Student: How does a binder cover a site where greasy side chains lie right beside positive charges? The target is a DUF7079 domain-containing protein from Burkholderiales, possibly just one domain of it, and the binder is a 78-residue minibinder.

Target: MLSEADVAARLPAWCALSELFVDTEFDDAARDRMADALRATGLPVATLDRILRDEVAPVFHANVFAGNWTGWTDDEVRRLVTAHLARQDGAVARLARPLRPLLHRVRMAGFEDDWNAVKARLAVPG

Starting design: DEEDIEDAVEEFIEFSEILYVLAEEAIERGNKELAEKILKIFKEEYRKFRKKIPHTKHSPGIAIFFIRLLRLIKKARR

This is the structural model for those sequences.
Amino acid sequence: MLSEADVAARLPAWCALSELFVDTEFDDAARDRMADALRATGLPVATLDRILRDEVAPVFHANVFAGNWTGWTDDEVRRLVTAHLARQDGAVARLARPLRPLLHRVRMAGFEDDWNAVKARLAVPG
Amino acid sequence: DEEDIEDAVEEFIEFSEILYVLAEEAIERGNKELAEKILKIFKEEYRKFRKKIPHTKHSPGIAIFFIRLLRLIKKARR
Repeated sequence: MLSEADVAARLPAWCALSELFVDTEFDDAARDRMADALRATGLPVATLDRILRDEVAPVFHANVFAGNWTGWTDDEVRRLVTAHLARQDGAVARLARPLRPLLHRVRMAGFEDDWNAVKARLAVPG
Repeated sequence: DEEDIEDAVEEFIEFSEILYVLAEEAIERGNKELAEKILKIFKEEYRKFRKKIPHTKHSPGIAIFFIRLLRLIKKARR
């Protein structure tokens, strides 16, 4: 379980990354906004990749089909992600662990190009 | 309560994802029989899930994974 300080440090990244899964077109302006928000976190790209894979995509991938067009509030993101992390000691989560690369591919289907475009922006200073 | 239902829904979504990737791997290896068994397991567990969880609490994502699994197996039968 993450501490309150760890949650506070990750919440901006969680919120920004969750926007990848909002049911709207992800244009260049959205990519720039996400890159700016993620850059402000100070987290390395490798860390953001891991957060997306393990903490964000599992939570929000399936919810895009629920028709969420406006995104999630900070409180909703915090609640949903922390609940997900709390479930990671359960039987289903343990069965999923060796399958993470395959699950990540399935969860990111249709979002990989957008994420790669955001990462390309993060590779350019400022 | 509502939090227990949310946890059960999210856990079933992850279970559905696991079955999908296992079916995909079975098909990749030419094992159509295993993929059909995985579909049968999903159908049985989905029926149990639907009995326990009110329909209004079901995520459309669960139905979509079911449709994706059916499409995957139908394509493999060709």

Tutor: It has to accommodate both chemistries. The target's helices present a nonpolar patch, including V92, L95, A96 and L99, along with R79, R87, R105 and R107. The binder meets them mainly with its first helix, helped by its third. Every structure and outcome here comes from a computer prediction, with no laboratory measurement behind it.

Student: The opening round is I18W, in the binder's first helix. What happens?

Tutor: Predicted affinity falls sharply. Isoleucine nestles against the target's L95, A96 and L99, whereas tryptophan leaves the complex without a reliable arrangement. The large ring probably does not fit.

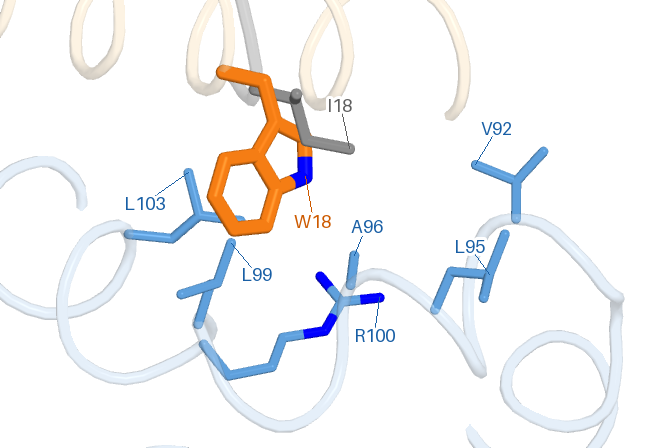
I18W near target L95, A96 and L99, with the old side chain gray, the new one orange and target residues blue. Throughout, dashed lines are the polar contacts of just the one model drawn; the text follows the consensus of the predictions, so the two can differ.

Student: What about E14D, one turn earlier?

Tutor: It brings a large fall in predicted affinity. Glutamate lies against the target's V92 and A96 and forms a salt bridge with R107. With aspartate, the binder cannot be placed confidently. The charge is unchanged, so the missing carbon's reach probably matters.

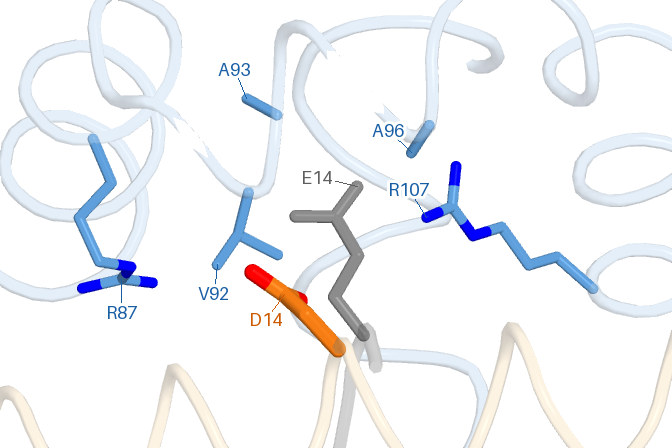
E14D near target V92, A96 and R107.

Student: And I18L?

Tutor: Predicted affinity again falls steeply, and the binding geometry becomes uncertain. Leucine matches isoleucine in size but branches farther from the backbone. Together with the tryptophan result, this suggests that the target's patch around L95, A96 and L99 selects for shape as well as greasiness.

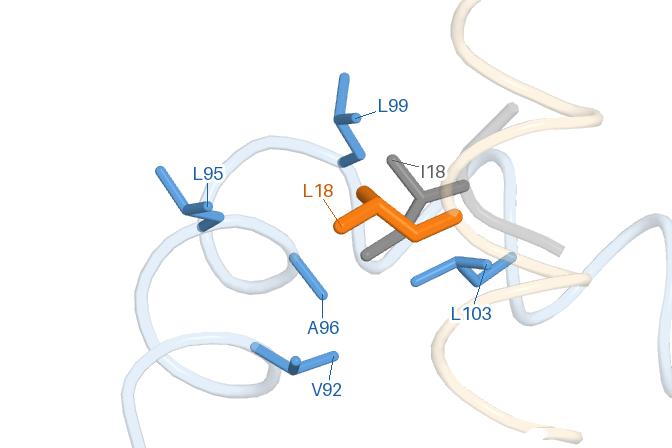
I18L near target L95, A96 and L99.

Student: How does D4E fare, near the binder's N terminus?

Tutor: Predicted affinity holds about level. Neither acid touches the target consistently. Binder I18 picks up target V92, but the starting design remains the running best.

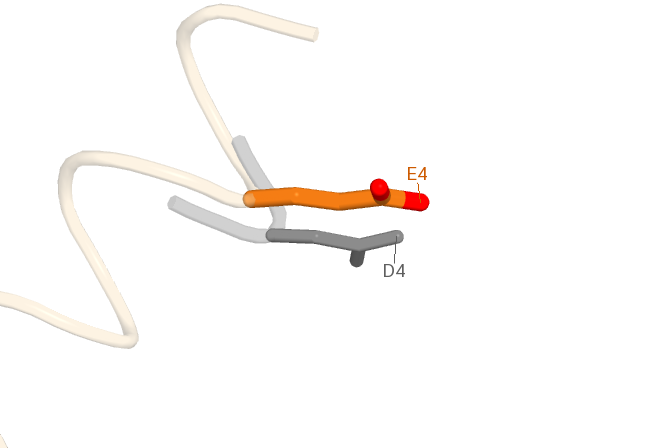
D4E, with no target residue close enough to draw.

Student: Next is E24R, far along the first helix.

Tutor: Modelled affinity falls a long way. Glutamate pairs with the target's R105, while the arginine variant has no dependable docked structure. Reversing the charge likely turns attraction into repulsion.

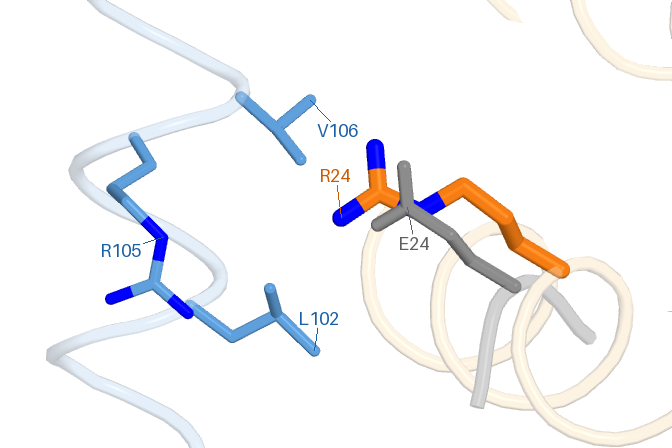
E24R near target L102, R105 and V106.

Student: What does F65M do in the binder's third helix?

Tutor: It leaves predicted affinity essentially unchanged. Phenylalanine rests against the target's H61 and V106; methionine only grazes V106. Binder R68 gains a hydrogen bond to that valine's backbone, while binder V21 loses touch with it. These shifts may offset each other, and the mutation is not kept.

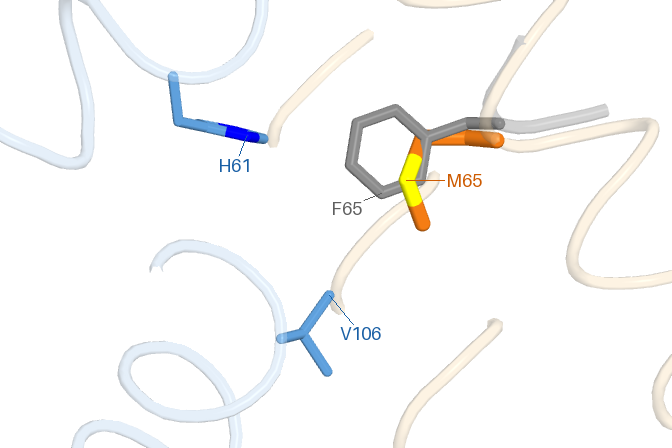
Binder F65M near target H61 and V106.

Student: And D7L, back in the first helix?

Tutor: Predicted affinity falls. Aspartate lies against the target's R87 and forms a salt bridge with it, whereas leucine touches A83 instead. That small nonpolar contact apparently cannot replace a polar partner for the arginine.

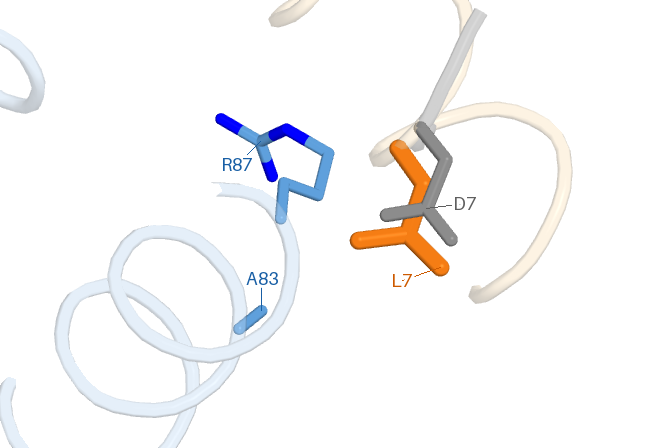
D7L near target A83 and R87.

Student: What comes of I64L, in the third helix?

Tutor: There is no real change in predicted affinity. Either side chain leans on the target's F65, so branching seems less important here than at binder position 18. Isoleucine stays.

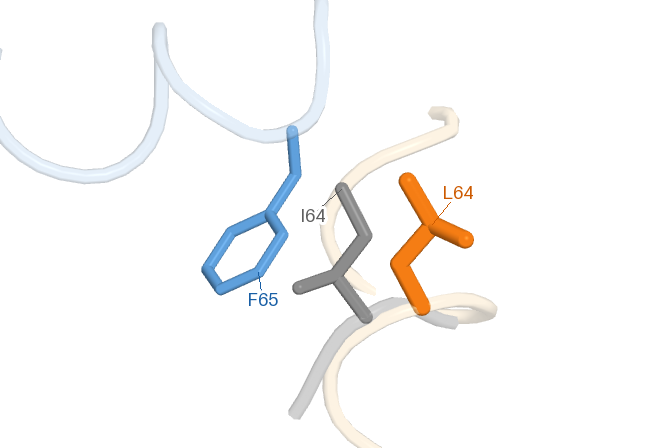
Binder I64L near target F65.

Student: What about E24G?

Tutor: Computed affinity falls, though less than with arginine. The salt bridge to the target's R105 disappears, and binder V21 and F65 both lose target V106. Glycine may also loosen the helix. Both substitutions suggest that an acid belongs here.

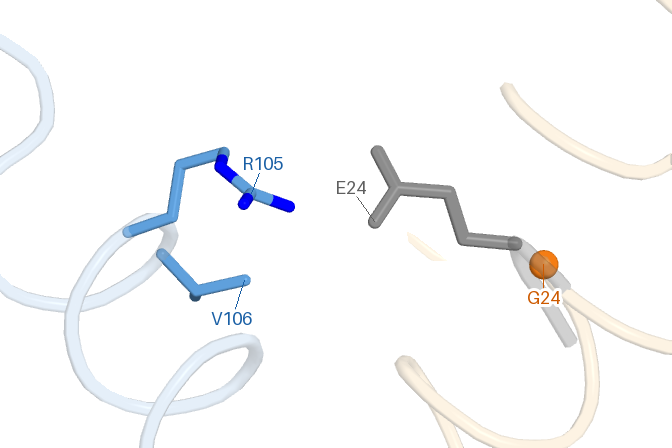
E24G near target R105 and V106.

Student: How does E10Q do, in the first helix?

Tutor: Predicted affinity rises, making this the running best. Glutamate lies against the target's R87 without a steady salt bridge. Glutamine keeps that contact and adds a hydrogen bond to target N63, although binder E25 loses target L102. An amide can donate hydrogen bonds as well as accept them, which may suit this spot.

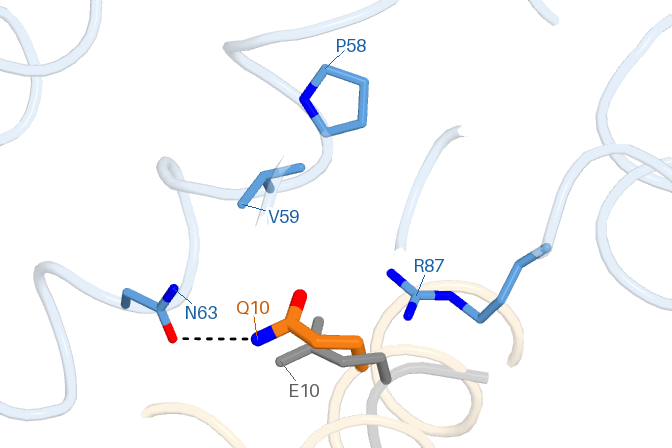
E10Q near target V59, N63 and R87.

Student: On that background comes F42H, in the binder's second helix.

Tutor: Predicted affinity rises again, and H42 joins Q10 in the running best. Neither phenylalanine nor histidine makes a lasting contact with the target, so the contacts do not explain the gain.

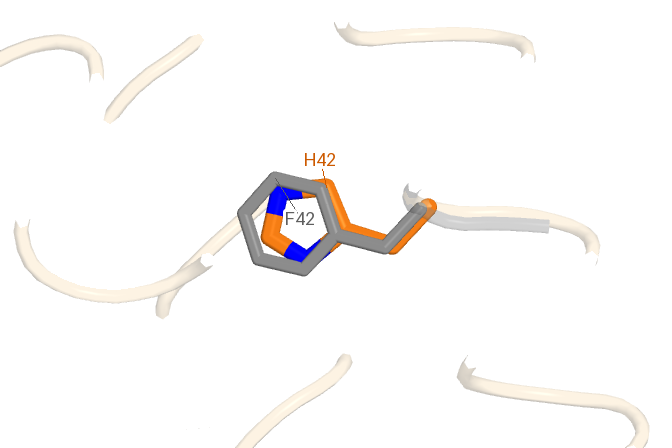
F42H, with no target residue close enough to draw.

Student: What happens with Q10I?

Tutor: The predicted affinity falls markedly. In the running best, glutamine touches the target's R87 and now hydrogen bonds to the backbone of V59. Isoleucine gives up both for target L80. Binder E11 gains target R87, but binder D7, E14 and I18 lose close contact with target R87, A96 and L99, respectively. Removing the polar group may shift how the helix sits.

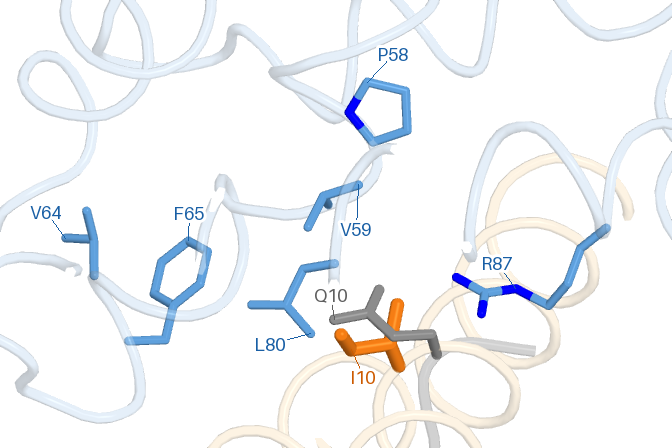
Q10I near target V59, L80 and R87.

Student: And I18W, this time with Q10 and H42 present?

Tutor: Once more, predicted affinity falls heavily. Isoleucine sits among the target's V92, L95, A96 and L99, and tryptophan yields no trustworthy placement. The ring still appears too bulky.

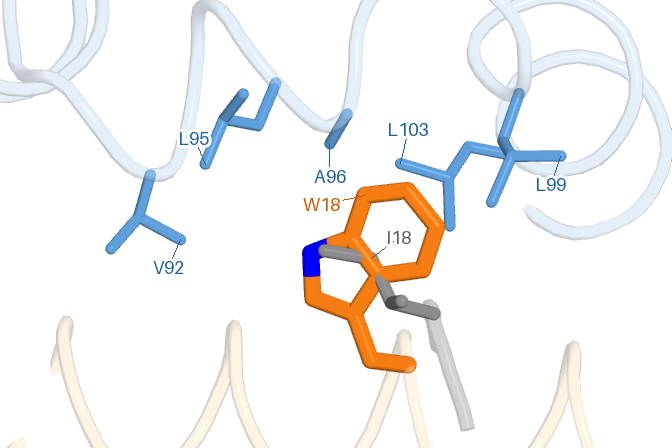
I18W near target V92, L95, A96 and L99.

Student: What about Q10R?

Tutor: Predicted affinity falls, less severely than with isoleucine. Arginine retains the hydrogen bond to the target's V59 backbone and reaches target F65, but it puts a positive charge beside R87. Binder I18 also loses target V92, and binder V21 loses target L99. Repulsion plausibly contributes. Of the residues tried here, only glutamine offers hydrogen bonding without a charge.

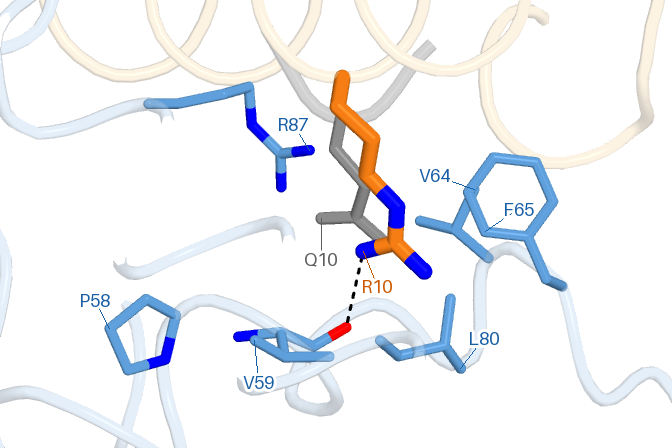
Q10R near target V59, F65 and R87.

Student: How does E3Q+E6D+E24G fare, all in the first helix?

Tutor: Together they bring a fall in predicted affinity. Binder position 3 lets go of the target's R79. Aspartate at position 6 preserves the salt bridge to R79 but loses glutamate's contact with target F65, and glycine gives up the bridge to target R105. E24G is unfavorable alone in the starting design, so it may contribute, but the other mutations cannot be judged separately.

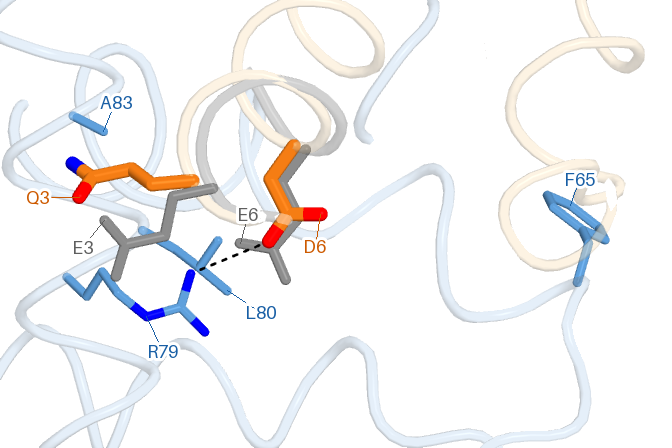
E6D and E3Q near target F65, R79 and L80.

Student: And D7N+I13Y+F65A, spanning the first and third helices?

Tutor: Predicted affinity rises, and this becomes the running best. Asparagine replaces the salt bridge to the target's R87 with a hydrogen bond. Where isoleucine touches target V64, tyrosine instead lies against target A62 and F65 and hydrogen bonds to H61. Alanine gives up the binder phenylalanine's contacts with target H61 and V106, perhaps making room for tyrosine. Binder F15 also gains target V92, while binder Q10 loses target R87. No mutation is tested alone, so the credit belongs to the set.

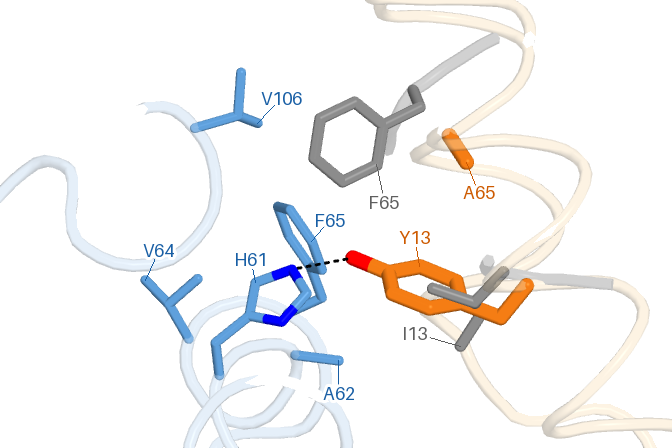
Binder I13Y and F65A near target H61, A62, F65 and V106.

Student: Which design is best overall?

Tutor: That one, carrying D7N+E10Q+I13Y+F42H+F65A. Its predicted affinity is far above the starting design's, and its interface is modelled with confidence.

Final design: DEEDIENAVQEFYEFSEILYVLAEEAIERGNKELAEKILKIHKEEYRKFRKKIPHTKHSPGIAIAFIRLLRLIKKARR

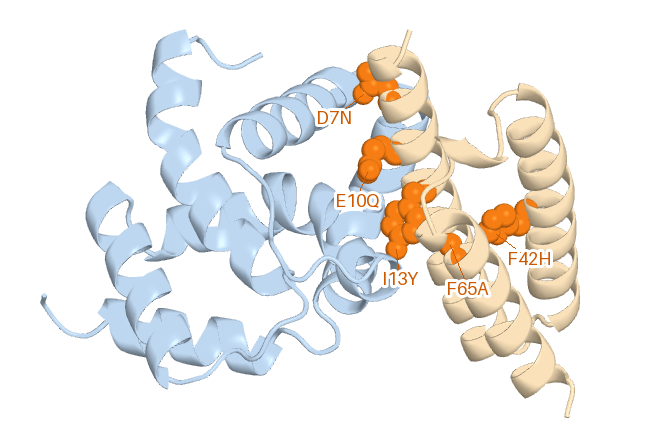
The whole final complex, with the target pale blue, the binder pale orange and side chains that differ from the start as orange spheres.

Student: So what does this target want from a binder?

Tutor: The predictions favor a helix with a closely fitted nonpolar face and polar partners for the arginines. Binder I18 meets the target's V92, L95, A96 and L99, and neither leucine nor tryptophan stands in for it. Binder F15, Y20, V21 and L22 extend that face from target V92 to V106, though they are never varied. From the third helix, isoleucine or leucine at position 64 covers target F65.

Binder E6, E14, E17 and E24 pair with the target's R79, R107 and R105, with the clearest evidence for full-length glutamate at 14 and a negative charge at 24. Near target R87, the predictions favor a polar residue at binder position 7 and glutamine at 10, although Q10 shows no steady contact in the final model. Tyrosine at 13, reaching target H61, is supported as part of a set with N7 and A65.

They disfavor reshaping binder position 18, shortening 14, removing the acid at 24, placing nonpolar side chains at 7 or 10, and setting a positive charge against the target's arginines.